Side-chain substitutions in a nanobody directed at a Bacteroidota four helix bundle protein

A helical surface that mixes nonpolar side chains with lysines, glutamates and asparagines poses a chemical problem: a binder must cover the oily patches without burying charged or polar groups unpaired. The target here, a four helix bundle protein from Bacteroidota, presents such a surface to a nanobody. All structures and binding changes described are computational predictions, not observations.

Target sequence: MEYIELEVWKESRIWVNNLYEITKKFPKDELYRLTSQMRRSAVSIPSNIAEGCGRRTSADTIQFLHVSRGSLYELETQLYLALDQNYVETEKHQILLSQILKCKKLLNGFINYYKIDKL

Starting nanobody: QVQLVESGGGMVQPGGSLRLSCAASGFYDEYGAMSWVRRAPGKGPEWVSTIFFYGGETYYADSVKGRFTISRDNAKNTLYLQMNSLKPEDTALYYCARGDNDPYGDSDTIHWGQGTQVTVSS

The two are predicted to dock like this:
């Protein structure tokens, strides 16, 4: 399966770009703290989707997709932490959460596809 | 509450066509996917086709490529499988399936319909 054509991968790529733009506005003393952690979590999402698509079995693929799902929850948590520090406005935070929810649904759908294919 | 009801099965001669329908209740997101799975007599389940709602990506088992077409009517939340050039090997009970993609639900659950019988024989 060509991962660059997957909607879940394309959406996660858009999230990385948005996350980098938002974190550019964080205080510079966060560069090696919250900023770097959020960017790492964000990059992990499309990276592990792509790696899963390179695997030979559905079980191996699902394992990497679960890593991507874990990174989505980690990033969601970090967005709440950013809101608590007033690095992100409430309105923008809500938009970002809805984008994360979309990604979770797409990723779960992709995981479920491999579960059905594994039958 | 997700419910899946298949219809459109029947008896058909080799080379014939059938269109299966799967009515799904619960219009709650646009990011899901639905699949067709079949079970031939004495065999385990065989994945047939999947459609992803967002972007409309479709995938097929090699055994049905070029003969079967999966599609969906978003307004009616209905899944279709157009089956052309049917062979005796296509005889099976055909199920539609939908995985739970809600992150607040049980994402390990796959919902199945009761199935609709397709018989291809002279």
């Amino acid at each position: 399966m060509e991962y660059i054509e997957l909607e879940v991968w394309k959406e996660s790529r858009i999230w990385v770009n948005n996350l980098y733009e938002i974190t550019k506005k964080f205080p510079k003393d966060e560069l090696y703290r919250l900023t770097s952690q959020m960017r790492r979590s964000a990059v992990s999402i499309p990276s592990n989707i792509a790696e899963g698509c390179g695997r030979r079995t559905s079980a191996d693929t699902i394992q990497f997709l679960h890593v991507s799902r874990g990174s989505l929850y980690e990033l969601e948590t970090q967005l709440y932490l950013a809101l608590d520090q007033n690095y992100v406005e409430t309105e923008k935070h809500q938009i970002l959460l809805s984008q994360i929810l979309k990604c979770k649904k797409l990723l779960n759908g992709f995981i479920n596809y491999y579960k059905i294919d594994k039958l | 509450q997700v419910q899946l009801v298949e219809s459109g099965g029947g008896m058909v001669q080799p080379g014939g066509s059938l269109r299966l329908s799967c009515a799904a209740s619960g219009f709650y997101d646009e990011y899901g996917a639905m699949s067709w799975v079949r079970r031939a007599p004495g065999k385990g389940p065989e994945w047939v086709s999947t459609i992803f709602f967002y972007g409309g990506e479709t995938y097929y088992a090699d055994s049905v490529k070029g003969r079967f077409t999966i599609s969906r009517d978003n307004a009616k939340n209905t899944l279709y499988l157009q089956m052309n050039s049917l062979k005796p090997e296509d005889t099976a009970l055909y199920y539609c399936a939908r995985g739970d993609n809600d992150p607040y639900g049980d994402s390990d659950t796959i919902h199945w319909g009761q199935g609709t019988q397709v018989t291809v024989s002279s």

Numbering is sequential along each chain and follows no antibody scheme. Each design adds substitutions to the incumbent, the best nanobody so far.

The first design, E57K, replaces a CDR2 glutamate lying against target Leu6 and Glu7. The binder is expected to bind more tightly. Lys57 forms a salt bridge with target Glu5, although binder Tyr54 loses contact with target Glu11. A positive charge probably suits this acidic stretch better, and E57K is carried forward.

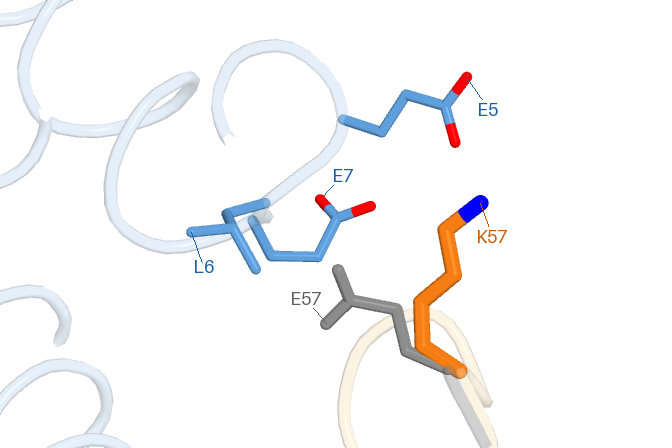
E57K beside target Glu5, Leu6 and Glu7, with the old side chain gray, the new one orange and target residues blue. The close-ups each come from a single predicted structure, whose polar contacts are dashed; the text goes by what most predictions agree on, which may be fewer bonds.

G99A/N101D alters CDR3, where Gly99 grazes target Asn112 and Asn101 hydrogen-bonds to target Asn108 and the Lys105 backbone. The pair is a heavy predicted loss. Ala99 rests on Asn112, but Asp101 has no stable contact, and binder Pro103 leaves target Leu101, Lys104 and Lys105. The loop appears to rearrange, though neither substitution can be blamed alone.

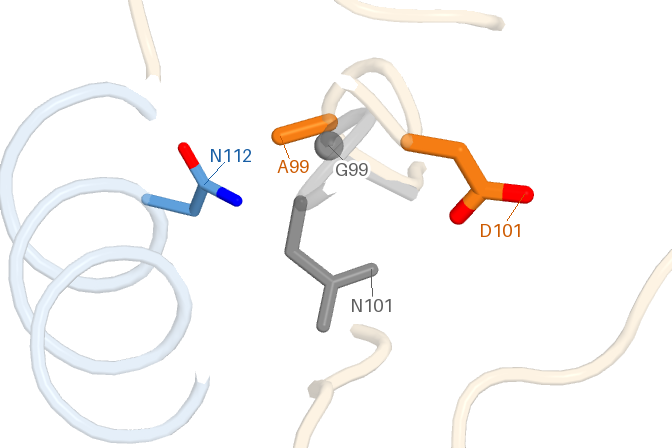
G99A/N101D near target Asn112, with the old binder superposed on the new pose.

P103E replaces the proline that sits against target Leu101, Lys104 and Lys105. This binder is predicted to bind about as avidly as the incumbent, which stays. Glu103 only brushes Leu101 and Lys105 and forms no salt bridge. New contacts from binder Asn101 and Ser107 may offset the lost packing.

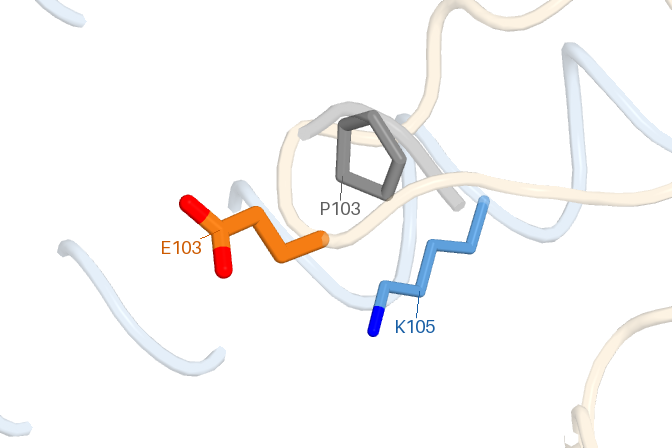
P103E near target Lys105, with the old binder superposed on the new pose.

S107Y enlarges a CDR3 serine in marginal contact with target Arg69, Asn108 and Asn112. Binding is expected to be about as tight, and the substitution is not kept. Tyr107 hydrogen-bonds to Arg69 and lies against it and Asn108, so the contacts leave the lack of gain unexplained.

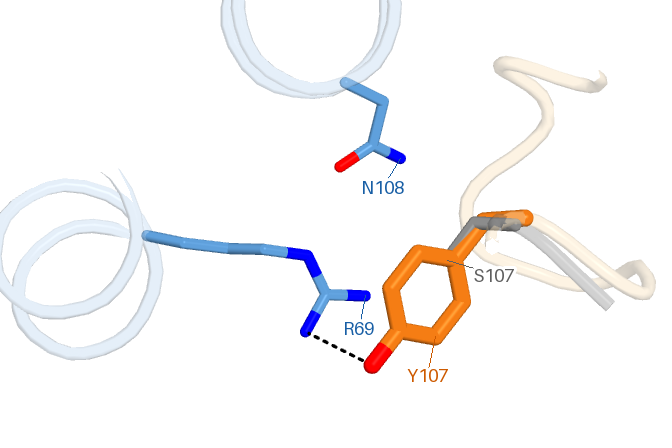
S107Y with target Arg69 and Asn108.

N101T exchanges the asparagine bonded to target Asn108 and the Lys105 backbone. The change is predicted to be neutral and is set aside. Thr101 touches both residues and keeps its main-chain hydrogen bond to Asn108, suggesting that the asparagine amide is dispensable.

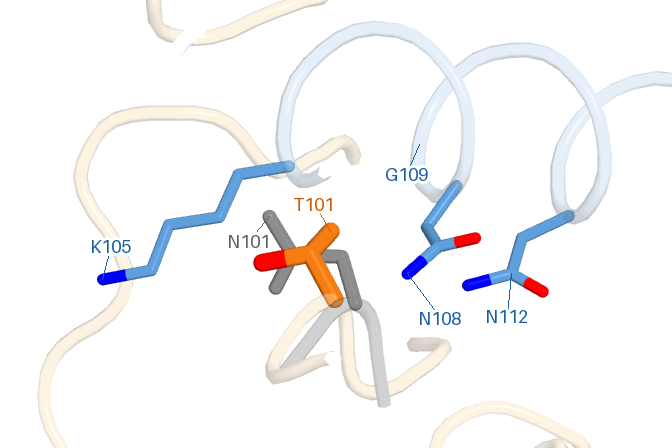
N101T with target Lys105, Asn108, Gly109 and Asn112.

G99S adds a side chain where glycine skims target Asn112. This binder is computed to bind less avidly than the incumbent. Ser99 hydrogen-bonds to Asn112, but that residue loses its bond to the binder's Asp100 backbone and its contact with binder Ile110. The side chain seems to displace better interactions than it supplies.

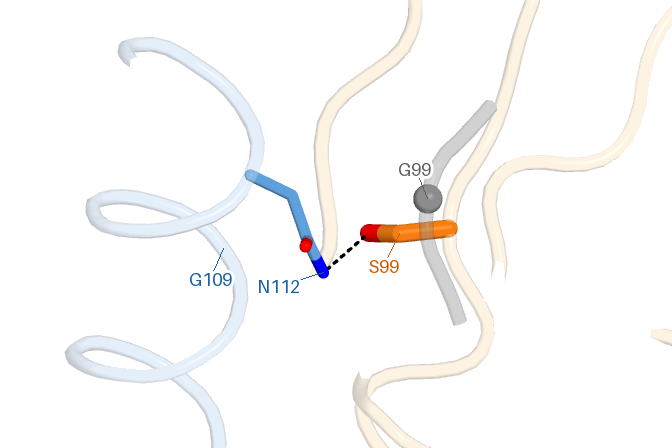
G99S with target Gly109 and Asn112.

F52I replaces a CDR2 ring packed against target Phe110 and Tyr113. The binder is expected to bind far less tightly. Ile52 touches target Gly109 and Phe110 but not Tyr113, and the pose shifts, taking binder Tyr31 off target Lys102 and Leu106. The flat phenyl ring probably helps seat the whole nanobody.

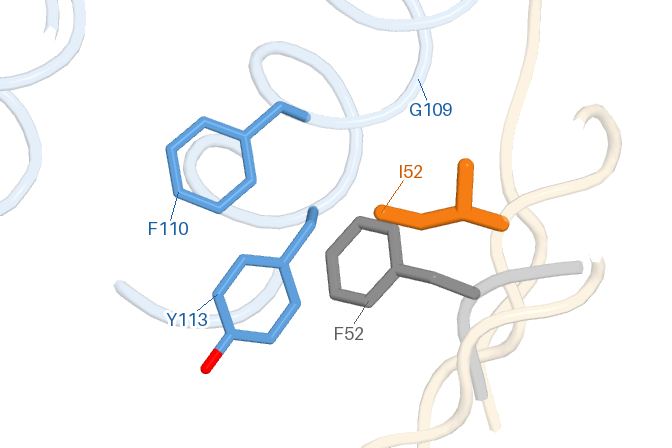
F52I with target Gly109, Phe110 and Tyr113.

N101R puts a long cation in place of the asparagine contacting target Lys105 and Asn108. It is a large predicted loss. Arg101 finds no lasting partner, and binder Pro103 slips off target Leu101 and Lys104. Together with the aspartate and threonine designs, this suggests that the position prefers a compact, uncharged residue.

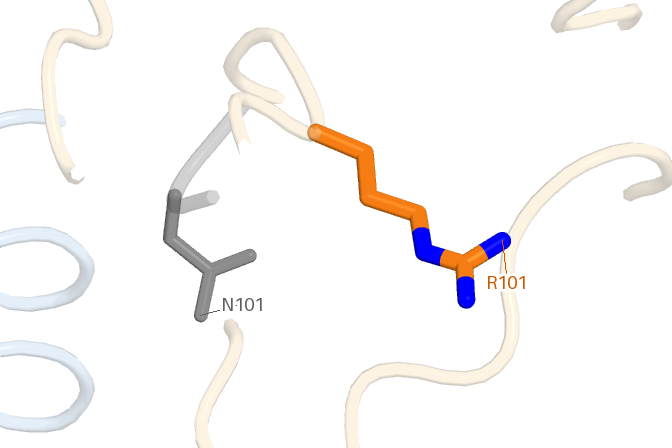
N101R, with the old binder superposed on the new pose and no target residue close enough to draw.

A33I/N101S changes a CDR1 alanine with no stable target contact, along with the same asparagine at target Lys105 and Asn108. This binder is predicted to bind more avidly than the incumbent. Ile33 reaches target Gly109, Asn112 and Tyr113, while Ser101 touches Lys105 and preserves the main-chain bond to Asn108. Filling a gap is a plausible reason, but neither substitution is tested alone. Both join E57K in the new incumbent.

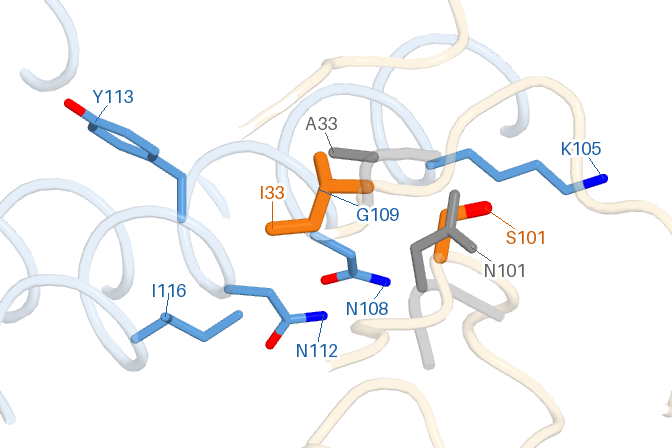
A33I/N101S with target Lys105, Asn108, Gly109, Asn112 and Tyr113.

Y54E replaces a tyrosine that spans target Glu7, Lys102 and Leu106 and hydrogen-bonds to the lysine. The binder is expected to bind less tightly. Glu54 still touches Glu7 and Leu106 but loses Lys102, and repulsion from Glu7 probably adds to the cost.

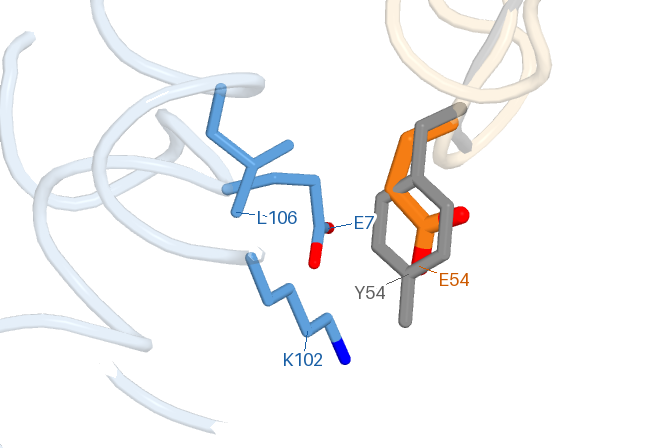
Y54E with target Glu7, Lys102 and Leu106.

I33K/S35V changes the isoleucine on target Gly109, Asn112 and Tyr113 and the serine on target Ile116. The predicted loss is severe. The complex cannot be modelled with confidence, so no new contacts can be assigned. Burying the lysine's charge is a possible cause, although the valine may contribute.

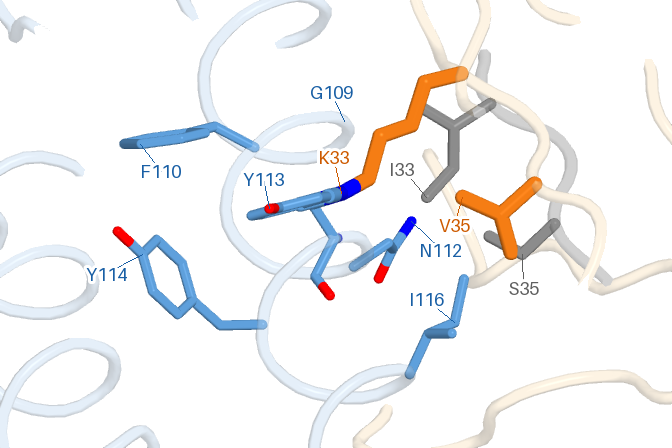
I33K/S35V near target Gly109, Asn112, Tyr113 and Ile116.

F52R swaps the ring on target Phe110 and Tyr113 for arginine. This binder is predicted to bind far less avidly than the incumbent. No reliable binding geometry emerges, presumably because this aromatic patch accommodates a flexible, charged side chain poorly.

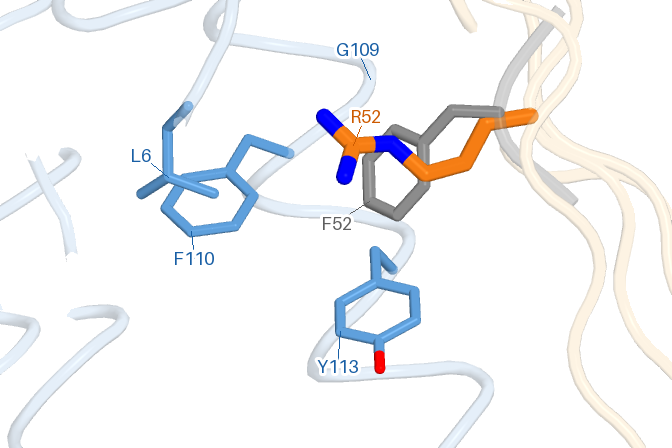
F52R near target Leu6, Gly109, Phe110 and Tyr113.

Y31W enlarges the CDR1 ring resting on target Lys102, Lys105 and Leu106. Weaker binding is expected. Trp31 touches the same residues, so the contacts do not explain the decline.

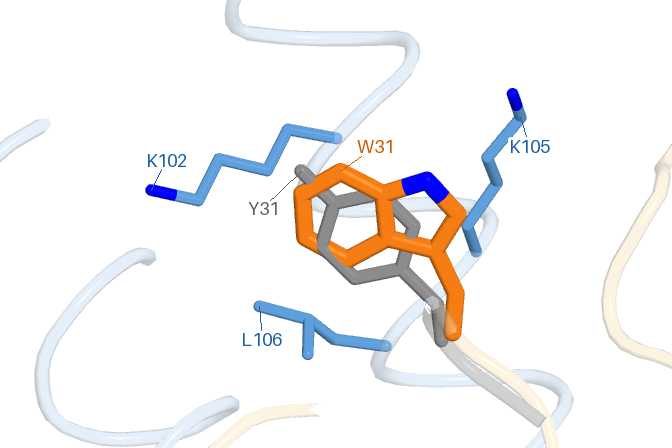
Y31W with target Lys102, Lys105 and Leu106.

Y54N puts a short amide where tyrosine meets target Glu7, Lys102 and Leu106. It counts as a predicted loss. Asn54 retains only Leu106, which suggests that reach matters here even without charge repulsion.

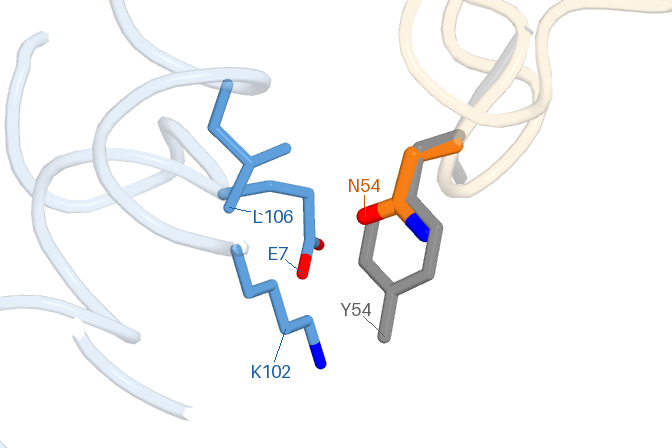
Y54N with target Glu7, Lys102 and Leu106.

Y54G removes that same side chain from target Glu7, Lys102 and Leu106. This binder is computed to bind less avidly than the incumbent. Gly54 merely grazes Glu7. Every replacement tried gives up the ring and the Lys102 hydrogen bond, a likely shared cause.

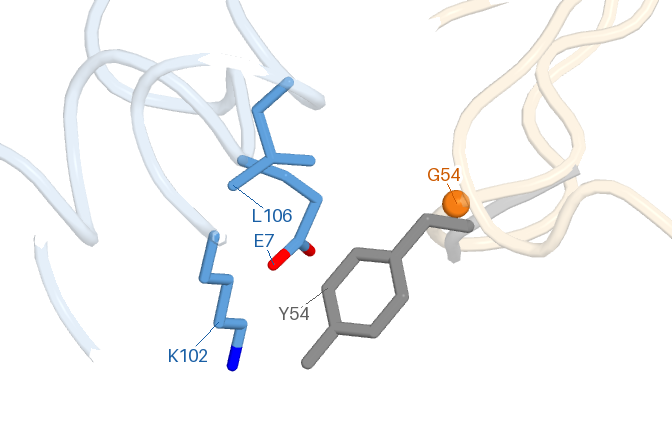
Y54G with target Glu7, Lys102 and Leu106.

F52W/G99S changes the phenylalanine on target Phe110 and Tyr113 and the glycine near target Asn112. The binder is expected to bind far less tightly. Trp52 keeps both aromatic partners and adds target Gly109, while Ser99 meets Asn112, which again loses binder Asp100 and Ile110. G99S alone costs less on an earlier incumbent, hinting that the bulkier indole also hurts.

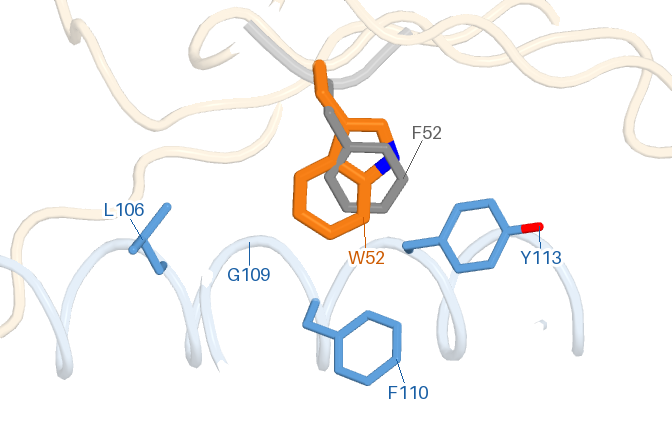
F52W with target Leu106, Gly109, Phe110 and Tyr113.

Y104N/S107P replaces a tyrosine that skims target Leu101 and Lys104 and a serine that touches target Asn108 and bonds through its backbone to target Asn112. The pair is predicted to be neutral and is not kept. Asn104 hydrogen-bonds to target Tyr73 and Lys104, and Pro107 adds target His66, Arg69 and Ile111. Contacts lost by binder Ile33, Asp100 and Ser101 may cancel these gains.

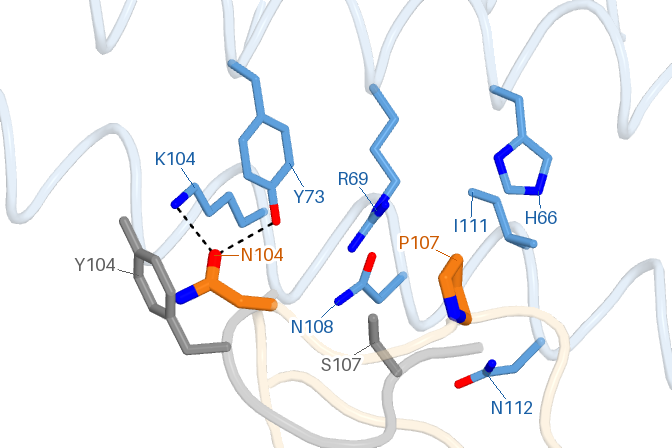
Y104N/S107P with target His66, Arg69, Tyr73, Lys104 and Ile111, the old binder superposed on the new pose.

I33L/D108E changes the isoleucine on target Gly109, Asn112 and Tyr113 and an aspartate salt-bridged to target Arg69 and Lys115. This binder is predicted to bind less avidly than the incumbent. Both positions keep those partners, and Glu108 adds target His66 and Ile111. However, its main-chain bond to Lys115 disappears, as does the bridge from binder Lys57 to target Glu5. These losses may be responsible, but the two substitutions cannot be separated.

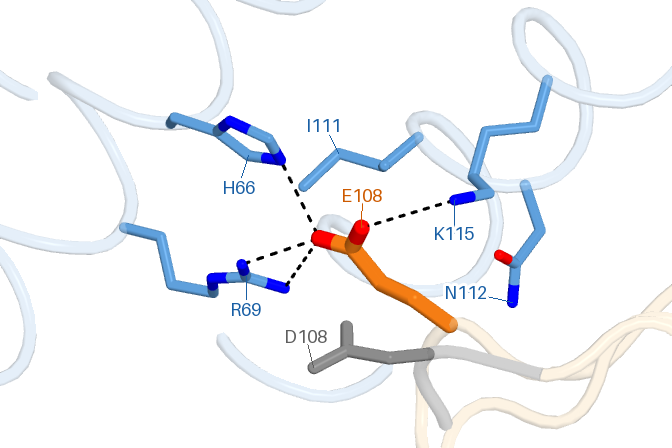
D108E with target His66, Arg69, Ile111, Asn112 and Lys115.

The best design overall is A33I/E57K/N101S, which has a confidently modelled interface and is predicted to bind far more tightly than the starting nanobody.

Final sequence: QVQLVESGGGMVQPGGSLRLSCAASGFYDEYGIMSWVRRAPGKGPEWVSTIFFYGGKTYYADSVKGRFTISRDNAKNTLYLQMNSLKPEDTALYYCARGDSDPYGDSDTIHWGQGTQVTVSS

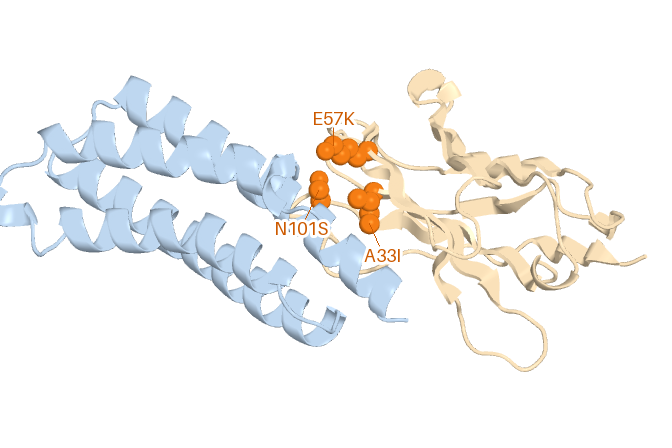
The final complex, with the target pale blue, the binder pale orange and the A33I/E57K/N101S side chains as orange spheres.

The predictions favor a binder that covers the target helix from Lys102 to Tyr113 with well-fitted aromatic and aliphatic groups. Binder Phe52 lies on target Phe110 and Tyr113, with Ile33 alongside over target Gly109, while binder Tyr31 and Tyr54 cover target Lys102 and Leu106. Complementary charges flank this core, with binder Lys57 facing target Glu5 and binder Asp108 facing target Arg69 and Lys115. In CDR3, the predictions favor glycine at 99 and a compact, neutral polar residue at 101, which preserve main-chain hydrogen bonds to target Asn112 and Asn108. Binder positions 103, 104 and 107 tolerate the changes tried, but extra contacts there bring no predicted gain. The changes to avoid are replacing Phe52, enlarging Tyr31, shortening Tyr54, placing a carboxylate near target Glu7, and introducing charge at binder position 101 or, less certainly, 33.